# A nanobody against a bacterial antitoxin

An arginine stands out on the helical face of this bacterial antitoxin, with acidic and aromatic neighbors on one side and a hydrophobic patch on the other.

Target: MRENEIVLDVLQSIRTAAVRILKKMEAIHSPADFDATEENKDSLDVICMQLTGIGEGLKQIDKLTDGRLLDGYPEVDWKGLKGVRDVIAHQYFSISTEAVYDACRKDIPALMAAVEKIIRDKC

Starting nanobody: EVKLVESGGGLVQPGGSLRLSCAASGSTFTMLMMGWYRQTPGKQRDLVADIYASGSEYYGDSVKGRFTISRDNTKNTVYLQMNSLKPEDTAVYYCYGVSDDDNSYWGQGTQVTVSS

Here is the predicted structure of the unmutated complex.
């Protein structure tokens, strides 16, 4: 049960990161908006940090659960979400705002819903 | 307790149209974001479209130009106008929402079948 508590803590951290992204995205109506103001450029940096943390957290969950937990939720593209971290780390100074925008609009709502379901199921 | 209630699904011929609606009952007055996902058996749920309270819309690549999402913030209701329907659009369509208090919700799903 101790390892379940660690996994739950990581899932809650991922959920918090996802919520932060969703709230930042309310002001971002297109990929071009990331460059429109200094505040939006700052939001891009915050979003990229949260995406990196989400990817690391998902990898940590797989390590702790031997891949078994996330495999139980095949409706989510876990490989895609983990892969976003690698793209950001490799190309941060030439980052694709379109790729970040698409991940935030497409993948983050699905992630948040899945993480909430996993947390509920483990209670 | 918040519930999302979908309506408008059904059987339609290729090239036809349907309009889905989803109302958030028992909710606060504004959802941060509402939208639609769809799922065929054995596949992941795919984003169809979502819309923020600000009016910012996003569409999955396969439905761009054919589907239109809209919302009525005073009723916490989201609508999906589906035009030029194809057999590939056959799926269960799920309403999805994230509230101002950072909770997410799913509807029960409504079947859309595009078949001649």
């Amino acid at each position: 049960m101790r390892e379940n508590e660690i996994v739950l803590d990581v899932l809650q951290s991922i959920r918090t990161a996802a919520v932060r992204i969703l709230k930042k995205m309310e002001a971002i109506h297109s990929p071009a908006d990331f460059d429109a103001t200094e505040e939006n450029k700052d939001s891009l940096d915050v979003i990229c940090m949260q995406l990196t943390g989400i990817g690391e957290g998902l990898k940590q969950i797989d390590k702790l659960t031997d891949g078994r937990l996330l495999d139980g939720y095949p409706e989510v593209d876990w490989k895609g979400l983990k892969g976003v971290r690698d793209v950001i780390a490799h190309q941060y100074f030439s980052i694709s705002t379109e790729a970040v925008y698409d991940a935030c609009r497409k993948d983050i709502p699905a992630l948040m819903a899945a993480v909430e379901k996993i947390i509920r199921d483990k209670c | 307790e918040v519930k999302l209630v979908e309506s408008g699904g059904g059987l339609v011929q290729p090239g036809g149209s349907l309009r889905l609606s989803c109302a958030a009952s028992g909710s606060t007055f504004t959802m941060l974001m509402m939208g639609w996902y769809r799922q065929t058996p054995g596949k992941q749920r795919d984003l169809v479209a979502d819309i923020y309270a600000s009016g910012s819309e996003y569409y999955g690549d396969s439905v761009k130009g054919r589907f239109t999402i809209s919302r009525d913030n005073t009723k916490n209701t989201v609508y999906l106008q589906m035009n030029s329907l194809k057999p590939e659009d056959t799926a269960v369509y799920y309403c999805y929402g994230v509230s101002d208090d950072d909770n997410s919700y799913w509807g029960q799903g409504t079947q859309v079948t595009v078949s001649s």

All structures and binding changes here come from computational prediction, not measurement. Numbering is sequential along each chain rather than by an antibody scheme. Each candidate makes swaps in the incumbent, the best binder so far, and is compared with it. Swapped residues are the binder's, and their contact partners are the target's.

## 1. Y52I+S104R

In CDR2, Tyr52 hydrogen-bonds to the target's Leu22 backbone and rests against Met25, Glu26 and Arg105. In CDR3, Ser104 hydrogen-bonds to Glu116.

Predicted binding goes down sharply, and the incumbent stays. No reliable pose emerges, so contacts cannot explain the loss.

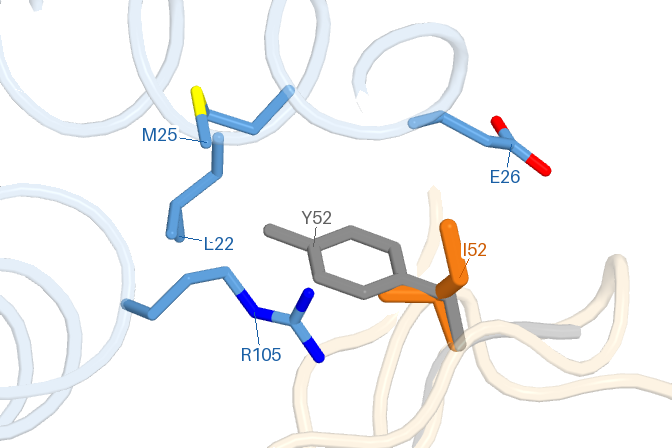
Y52I laid onto the earlier pose near Leu22, Met25, Glu26 and Arg105, with the old side chain gray, the new orange and target residues blue. Here and below, any dashes link polar atoms that lie close in one sampled model; a bond that most other predictions lack is treated as absent in the text.

## 2. D50E+S104E

Asp50, in CDR2, forms a salt bridge with the target's Arg105, while Ser104 holds Glu116.

These swaps strongly disfavor modelled binding and are dropped. The nanobody docks differently, with its Glu104 against the target's His90. Repulsion from Glu116 may disfavor the original pose.

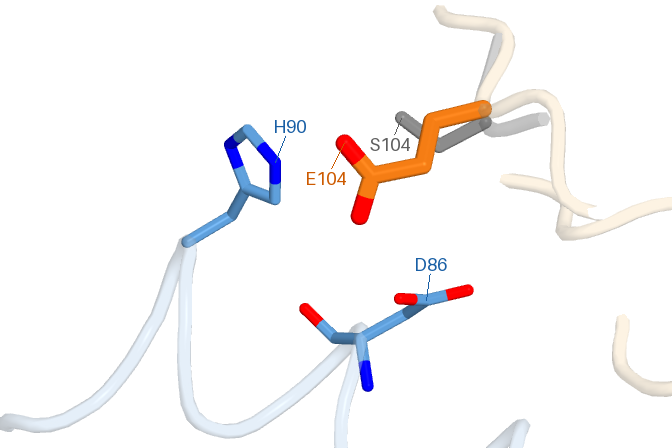
S104E near target Asp86 and His90, with the old binder laid onto the new pose.

## 3. D102E+S104G

The binder's Asp102, in CDR3, touches Val19, pairs with Lys23 and bonds to Arg15 through its backbone. Ser104 bonds to Glu116.

The predicted outcome against the incumbent is a large loss. Glu102 keeps the salt bridge, but the Arg15 and Glu116 bonds disappear. Glycine's flexibility may loosen the loop.

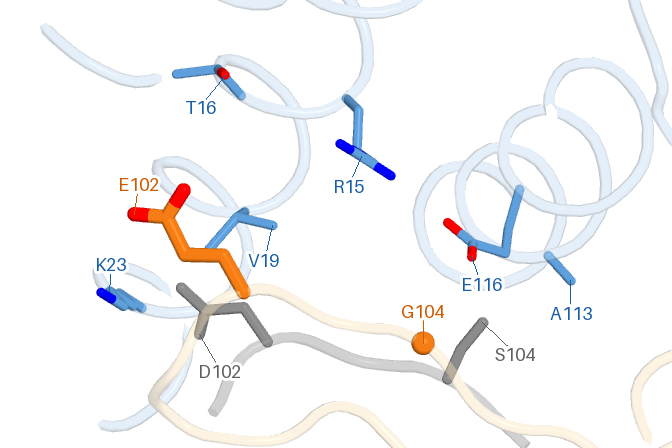
D102E+S104G near target Arg15, Val19, Lys23 and Glu116.

## 4. Y52L+E57P

Tyr52 reaches the target's Leu22 backbone, and Glu57, also in CDR2, only grazes Tyr101 and Arg105.

Owing to these swaps, the modelled complex strengthens, and both carry forward. Leu52 gives up the Leu22 bond but still lies against Met25, Glu26 and Arg105, while Pro57 stays peripheral. The binder's Ala53 and Ser54 gain backbone hydrogen bonds to Glu26, though its Lys23 salt bridge lapses. A smaller side chain or stiffer loop may let CDR2 settle closer.

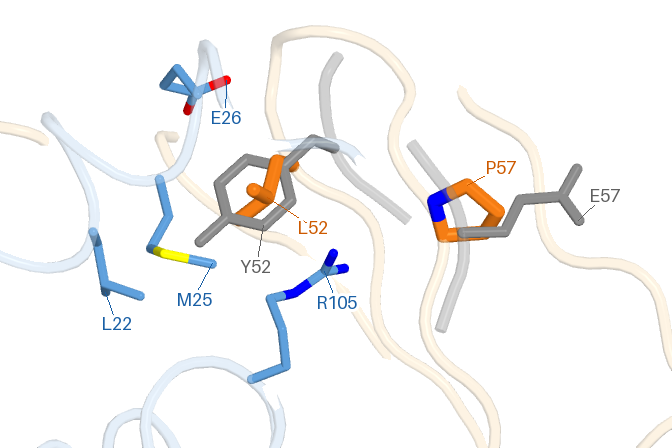
Y52L+E57P near target Leu22, Met25, Glu26 and Arg105.

## 5. V98I+D102A

In CDR3, Val98 sits against the target's Leu22 and Met112, and Asp102 now touches only Val19.

Predicted binding goes up, making this the incumbent. Ile98 also reaches Pro109, plausibly filling the hydrophobic patch better. Ala102 touches Val19 and Arg15, and both its backbone and neighboring Asn103 hydrogen-bond to Arg15. Removing an unpaired charge beside valine may also help.

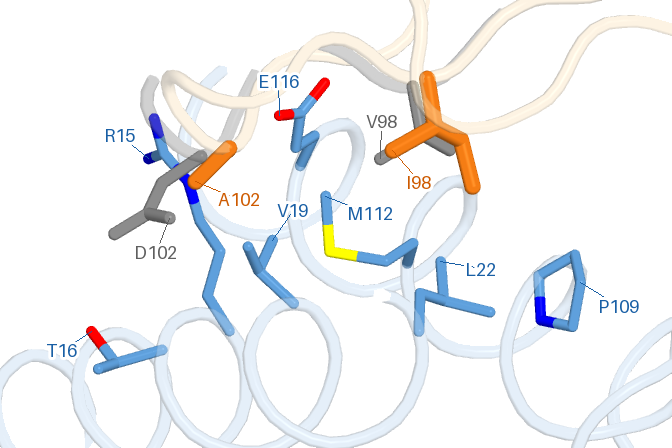
V98I+D102A near target Arg15, Val19, Leu22, Pro109 and Met112.

## 6. D50A+S104D

Asp50 pairs with the target's Arg105, and Ser104 bonds to Glu116.

The swaps heavily disfavor predicted binding and are discarded, with no dependable pose to inspect. Deleting a salt bridge and placing an acid beside Glu116 are both plausible causes.

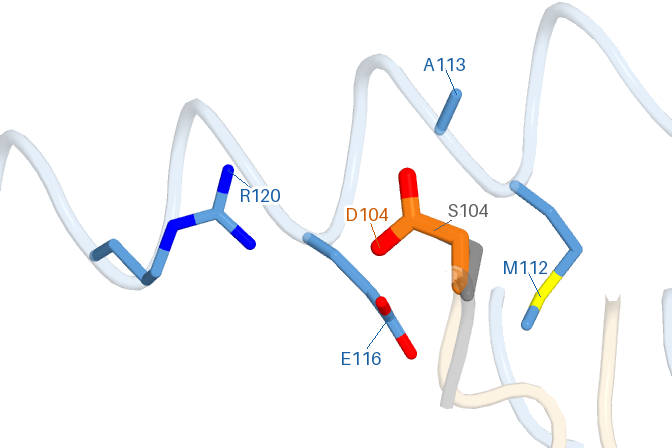
S104D laid onto the earlier pose near target Met112, Ala113, Glu116 and Arg120.

## 7. D50E+Y58F

Asp50 pairs with Arg105. Tyr58, in CDR2, lies against the target's Tyr101, Arg105 and Lys106 and hydrogen-bonds to its Asp102.

The computed outcome is a wash, so the incumbent stays. Glu50 retains the salt bridge, and Phe58 keeps the ring contacts without the hydrogen bond. The hydroxyl looks dispensable, and suspicion for candidate 2 shifts toward S104E.

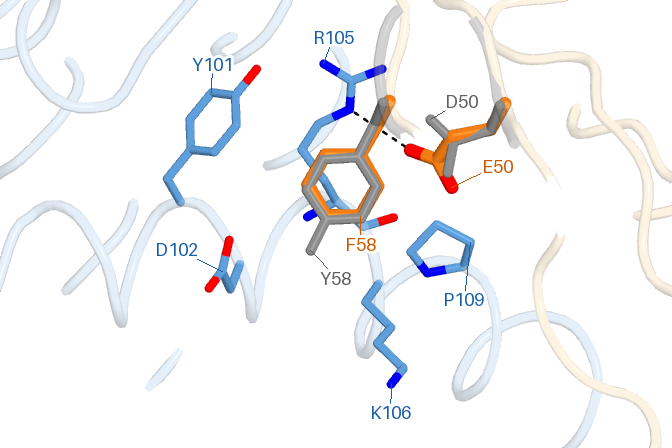
D50E+Y58F near target Tyr101, Asp102, Arg105 and Lys106.

## 8. L32Y+I98G

Leu32, in CDR1, touches the target's Lys23, while Ile98 covers Leu22, Pro109 and Met112.

With these swaps, the modelled complex weakens greatly, and neither is kept. Tyr32 reaches Leu22 and Met112, but Gly98 makes no lasting contact, and the binder's Ser54 loses its bonds to Glu26. The tyrosine apparently cannot replace the missing isoleucine.

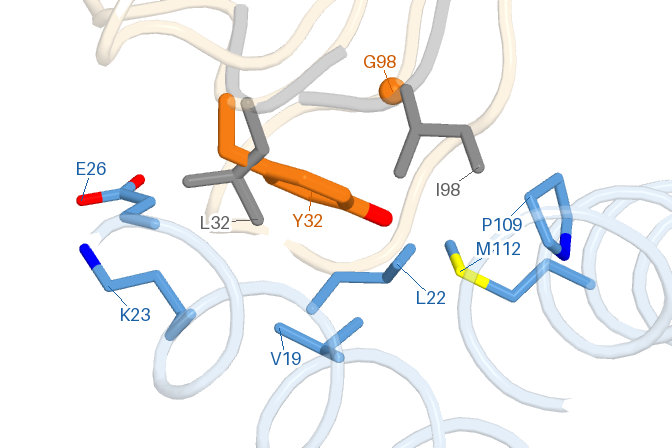
L32Y+I98G near target Leu22, Lys23, Pro109 and Met112.

## 9. L52Y+A53S

Leu52 rests against the target's Met25, Glu26 and Arg105, and the Ala53 backbone bonds to Glu26.

Predicted binding goes down, leaving the incumbent in place. Tyr52 regains the Leu22 bond and the Ser53 side chain bonds to Glu26, but the backbone bonds from binder positions 53 and 54 vanish. The bulky ring may hold the loop away.

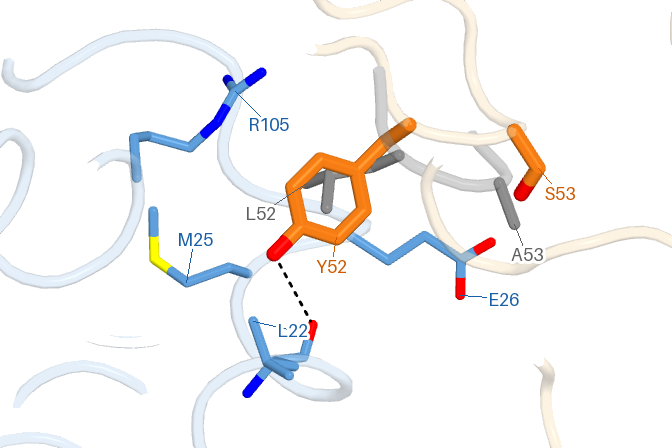
L52Y+A53S near target Leu22, Met25, Glu26 and Arg105.

## 10. M33L+A53S

Met33, in CDR1, touches the target's Pro109, and Ala53 offers Glu26 only its backbone.

This pair favors modelled binding and becomes the incumbent. Leu33 keeps the Pro109 contact, while Ser53 holds Glu26 through both backbone and hydroxyl. The binder's Leu32 also gains Leu22 and Glu26, and its Asp100 meets Lys23. The extra hydrogen bond probably helps, and serine's presence here points to L52Y as the liability in candidate 9.

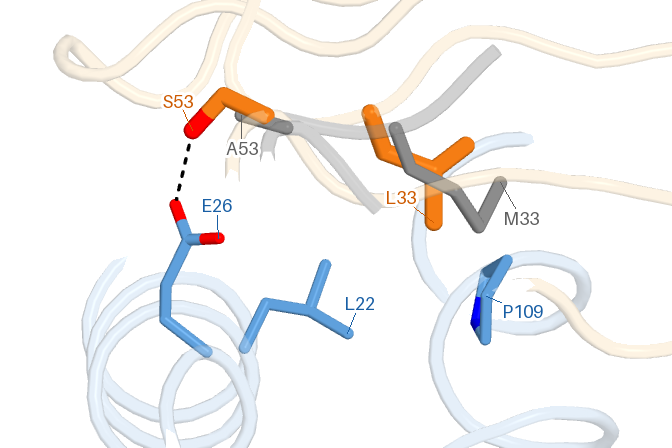
M33L+A53S near target Leu22, Glu26 and Pro109.

## 11. S56R+Y58W

Ser56, in CDR2, hydrogen-bonds to the target's His29 and Arg105. Tyr58 lies across Tyr101, Arg105 and Lys106.

Relative to the incumbent, the prediction is a large loss. Arg56 keeps the His29 bond but loses the side-chain bond to Arg105, now a like charge. Trp58 retains the ring contacts, yet the binder's Tyr96 and Ile98 lose packing with Pro109 and Leu22 respectively. Added bulk may shift the whole interface.

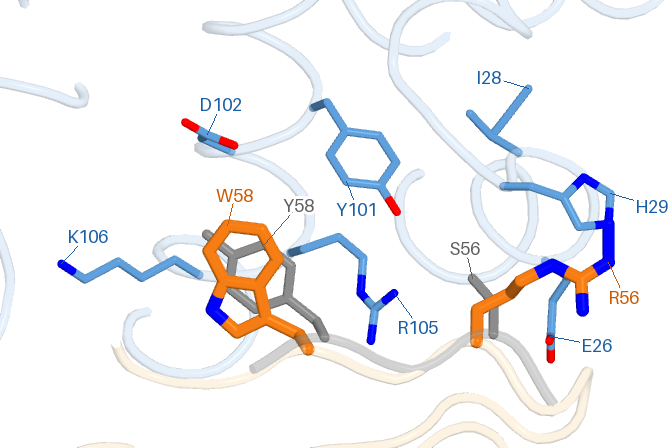
S56R+Y58W near target His29, Tyr101, Asp102, Arg105 and Lys106.

## 12. Y58D+D100E

Tyr58 spans the target's Tyr101, Arg105 and Lys106, and Asp100, in CDR3, touches Lys23.

Owing to these swaps, the predicted complex weakens, and both are dropped. Glu100 still touches Lys23. Asp58 forms a salt bridge with Lys106 but loses Tyr101, and the binder's Leu47 leaves Lys106. An exposed charge pair seems a poor trade for an aromatic surface.

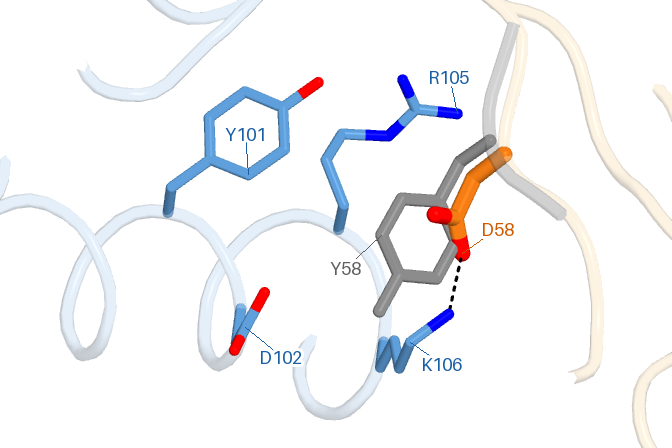
Y58D near target Tyr101, Asp102, Arg105 and Lys106.

## 13. S99Q+N103S

In CDR3, Ser99 skims the target's Val19, and Asn103 hydrogen-bonds to Arg15.

Predicted binding stays about level, and the incumbent remains. Gln99 is equally peripheral, and Ser103 gives up the Arg15 bond, suggesting that this bond contributes little.

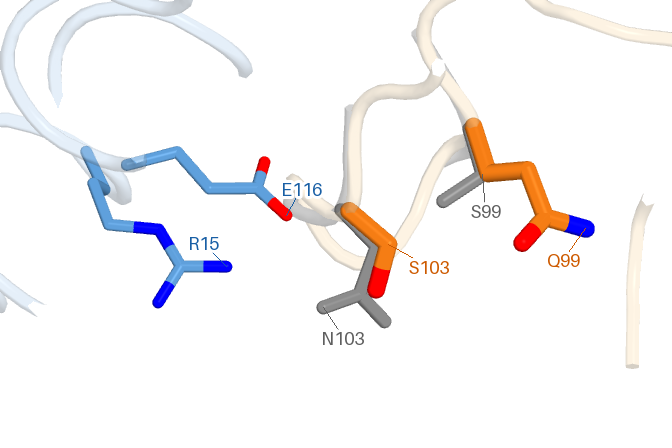
S99Q+N103S near target Arg15 and Glu116.

## 14. Y58N+D100N

Tyr58 again starts against the target's Tyr101, Arg105 and Lys106, with Asp100 beside Lys23.

The swaps disfavor modelled binding and are not kept. Asn58 bonds to the Arg105 backbone and the Asn100 backbone to Lys23, but position 58 loses Tyr101 and Lys106. As with aspartate, polar contacts seem unable to replace the ring.

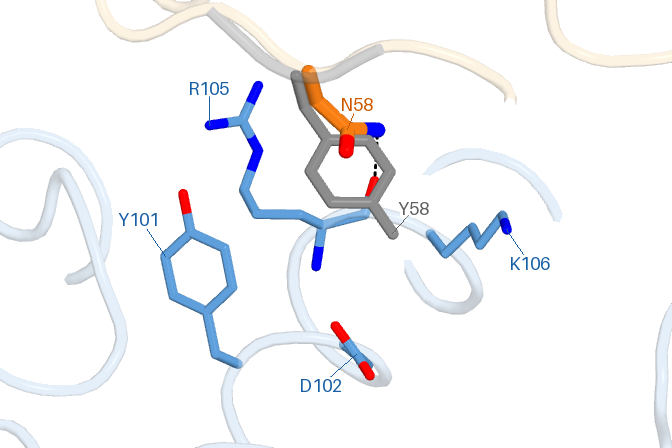
Y58N near target Tyr101, Asp102, Arg105 and Lys106.

## 15. Y58Q+Y96K

Tyr58 covers the target's Arg105 and Lys106. Tyr96, in CDR3, rests on Pro109 and Ala113 and hydrogen-bonds to their backbones.

The computed outcome is a severe loss, so the incumbent stands. No trustworthy pose is found, though losing both rings probably removes too much packing.

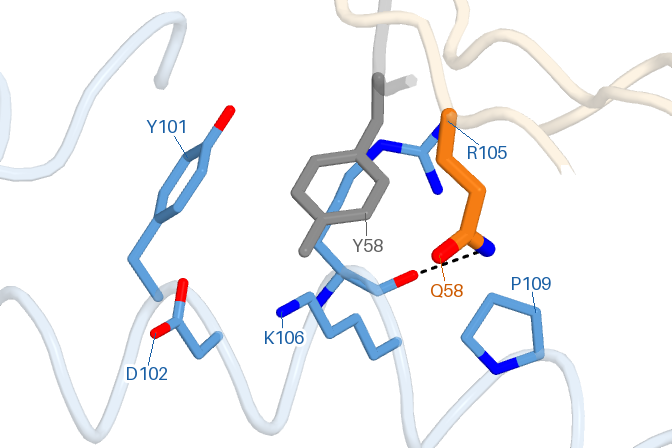
Y58Q near target Tyr101, Asp102, Arg105, Lys106 and Pro109.

## 16. S54N+S104K

Ser54 hydrogen-bonds to the target's Glu26, while Ser104 now only brushes Met112, Ala113 and Glu116.

With these swaps, the modelled complex weakens drastically, and both are discarded. Without a credible pose, contacts cannot say which is responsible.

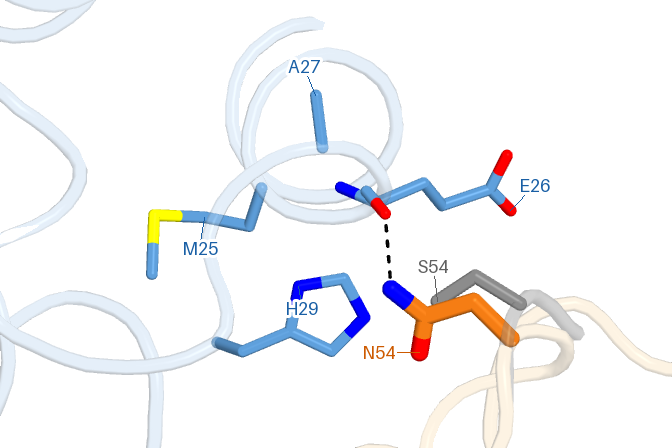
S54N near target Met25, Glu26, Ala27 and His29.

## The resulting design

Candidate 10 is the overall best, carrying M33L+Y52L+A53S+E57P+V98I+D102A. Its interface is confidently modelled, and its predicted binding is far better than the starting nanobody's.

Final sequence: EVKLVESGGGLVQPGGSLRLSCAASGSTFTMLLMGWYRQTPGKQRDLVADILSSGSPYYGDSVKGRFTISRDNTKNTVYLQMNSLKPEDTAVYYCYGISDDANSYWGQGTQVTVSS

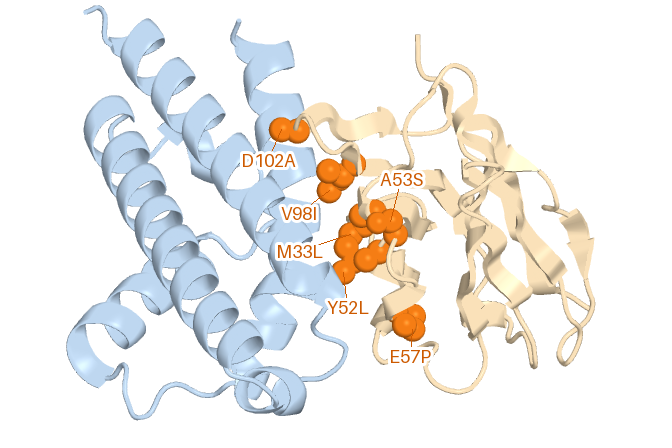
The final complex, with the target pale blue, the binder pale orange and side chains that differ from the start as orange spheres.

## What this target wants

Around the target's Arg105, the predictions favor an acid at binder position 50, serine at 56 and tyrosine or phenylalanine at 58. For its Glu26, they favor leucine at 52 and serines at 53 and 54, which offer backbone and hydroxyl hydrogen bonds. Its hydrophobic stretch of Leu22, Pro109, Met112 and Ala113 suits the binder's Leu32, Leu33, Tyr96 and Ile98, with Ala102 beside the target's Val19. Binder positions 99 and 103 appear tolerant.

The predictions argue against glycine at binder position 98, small polar residues at 58 and added bulk at 56 and 58 together. They also favor keeping Ser104: every candidate replacing it fares far worse, although its modest final contacts do not explain why. Because all swaps come in pairs, these single-position preferences remain inferences.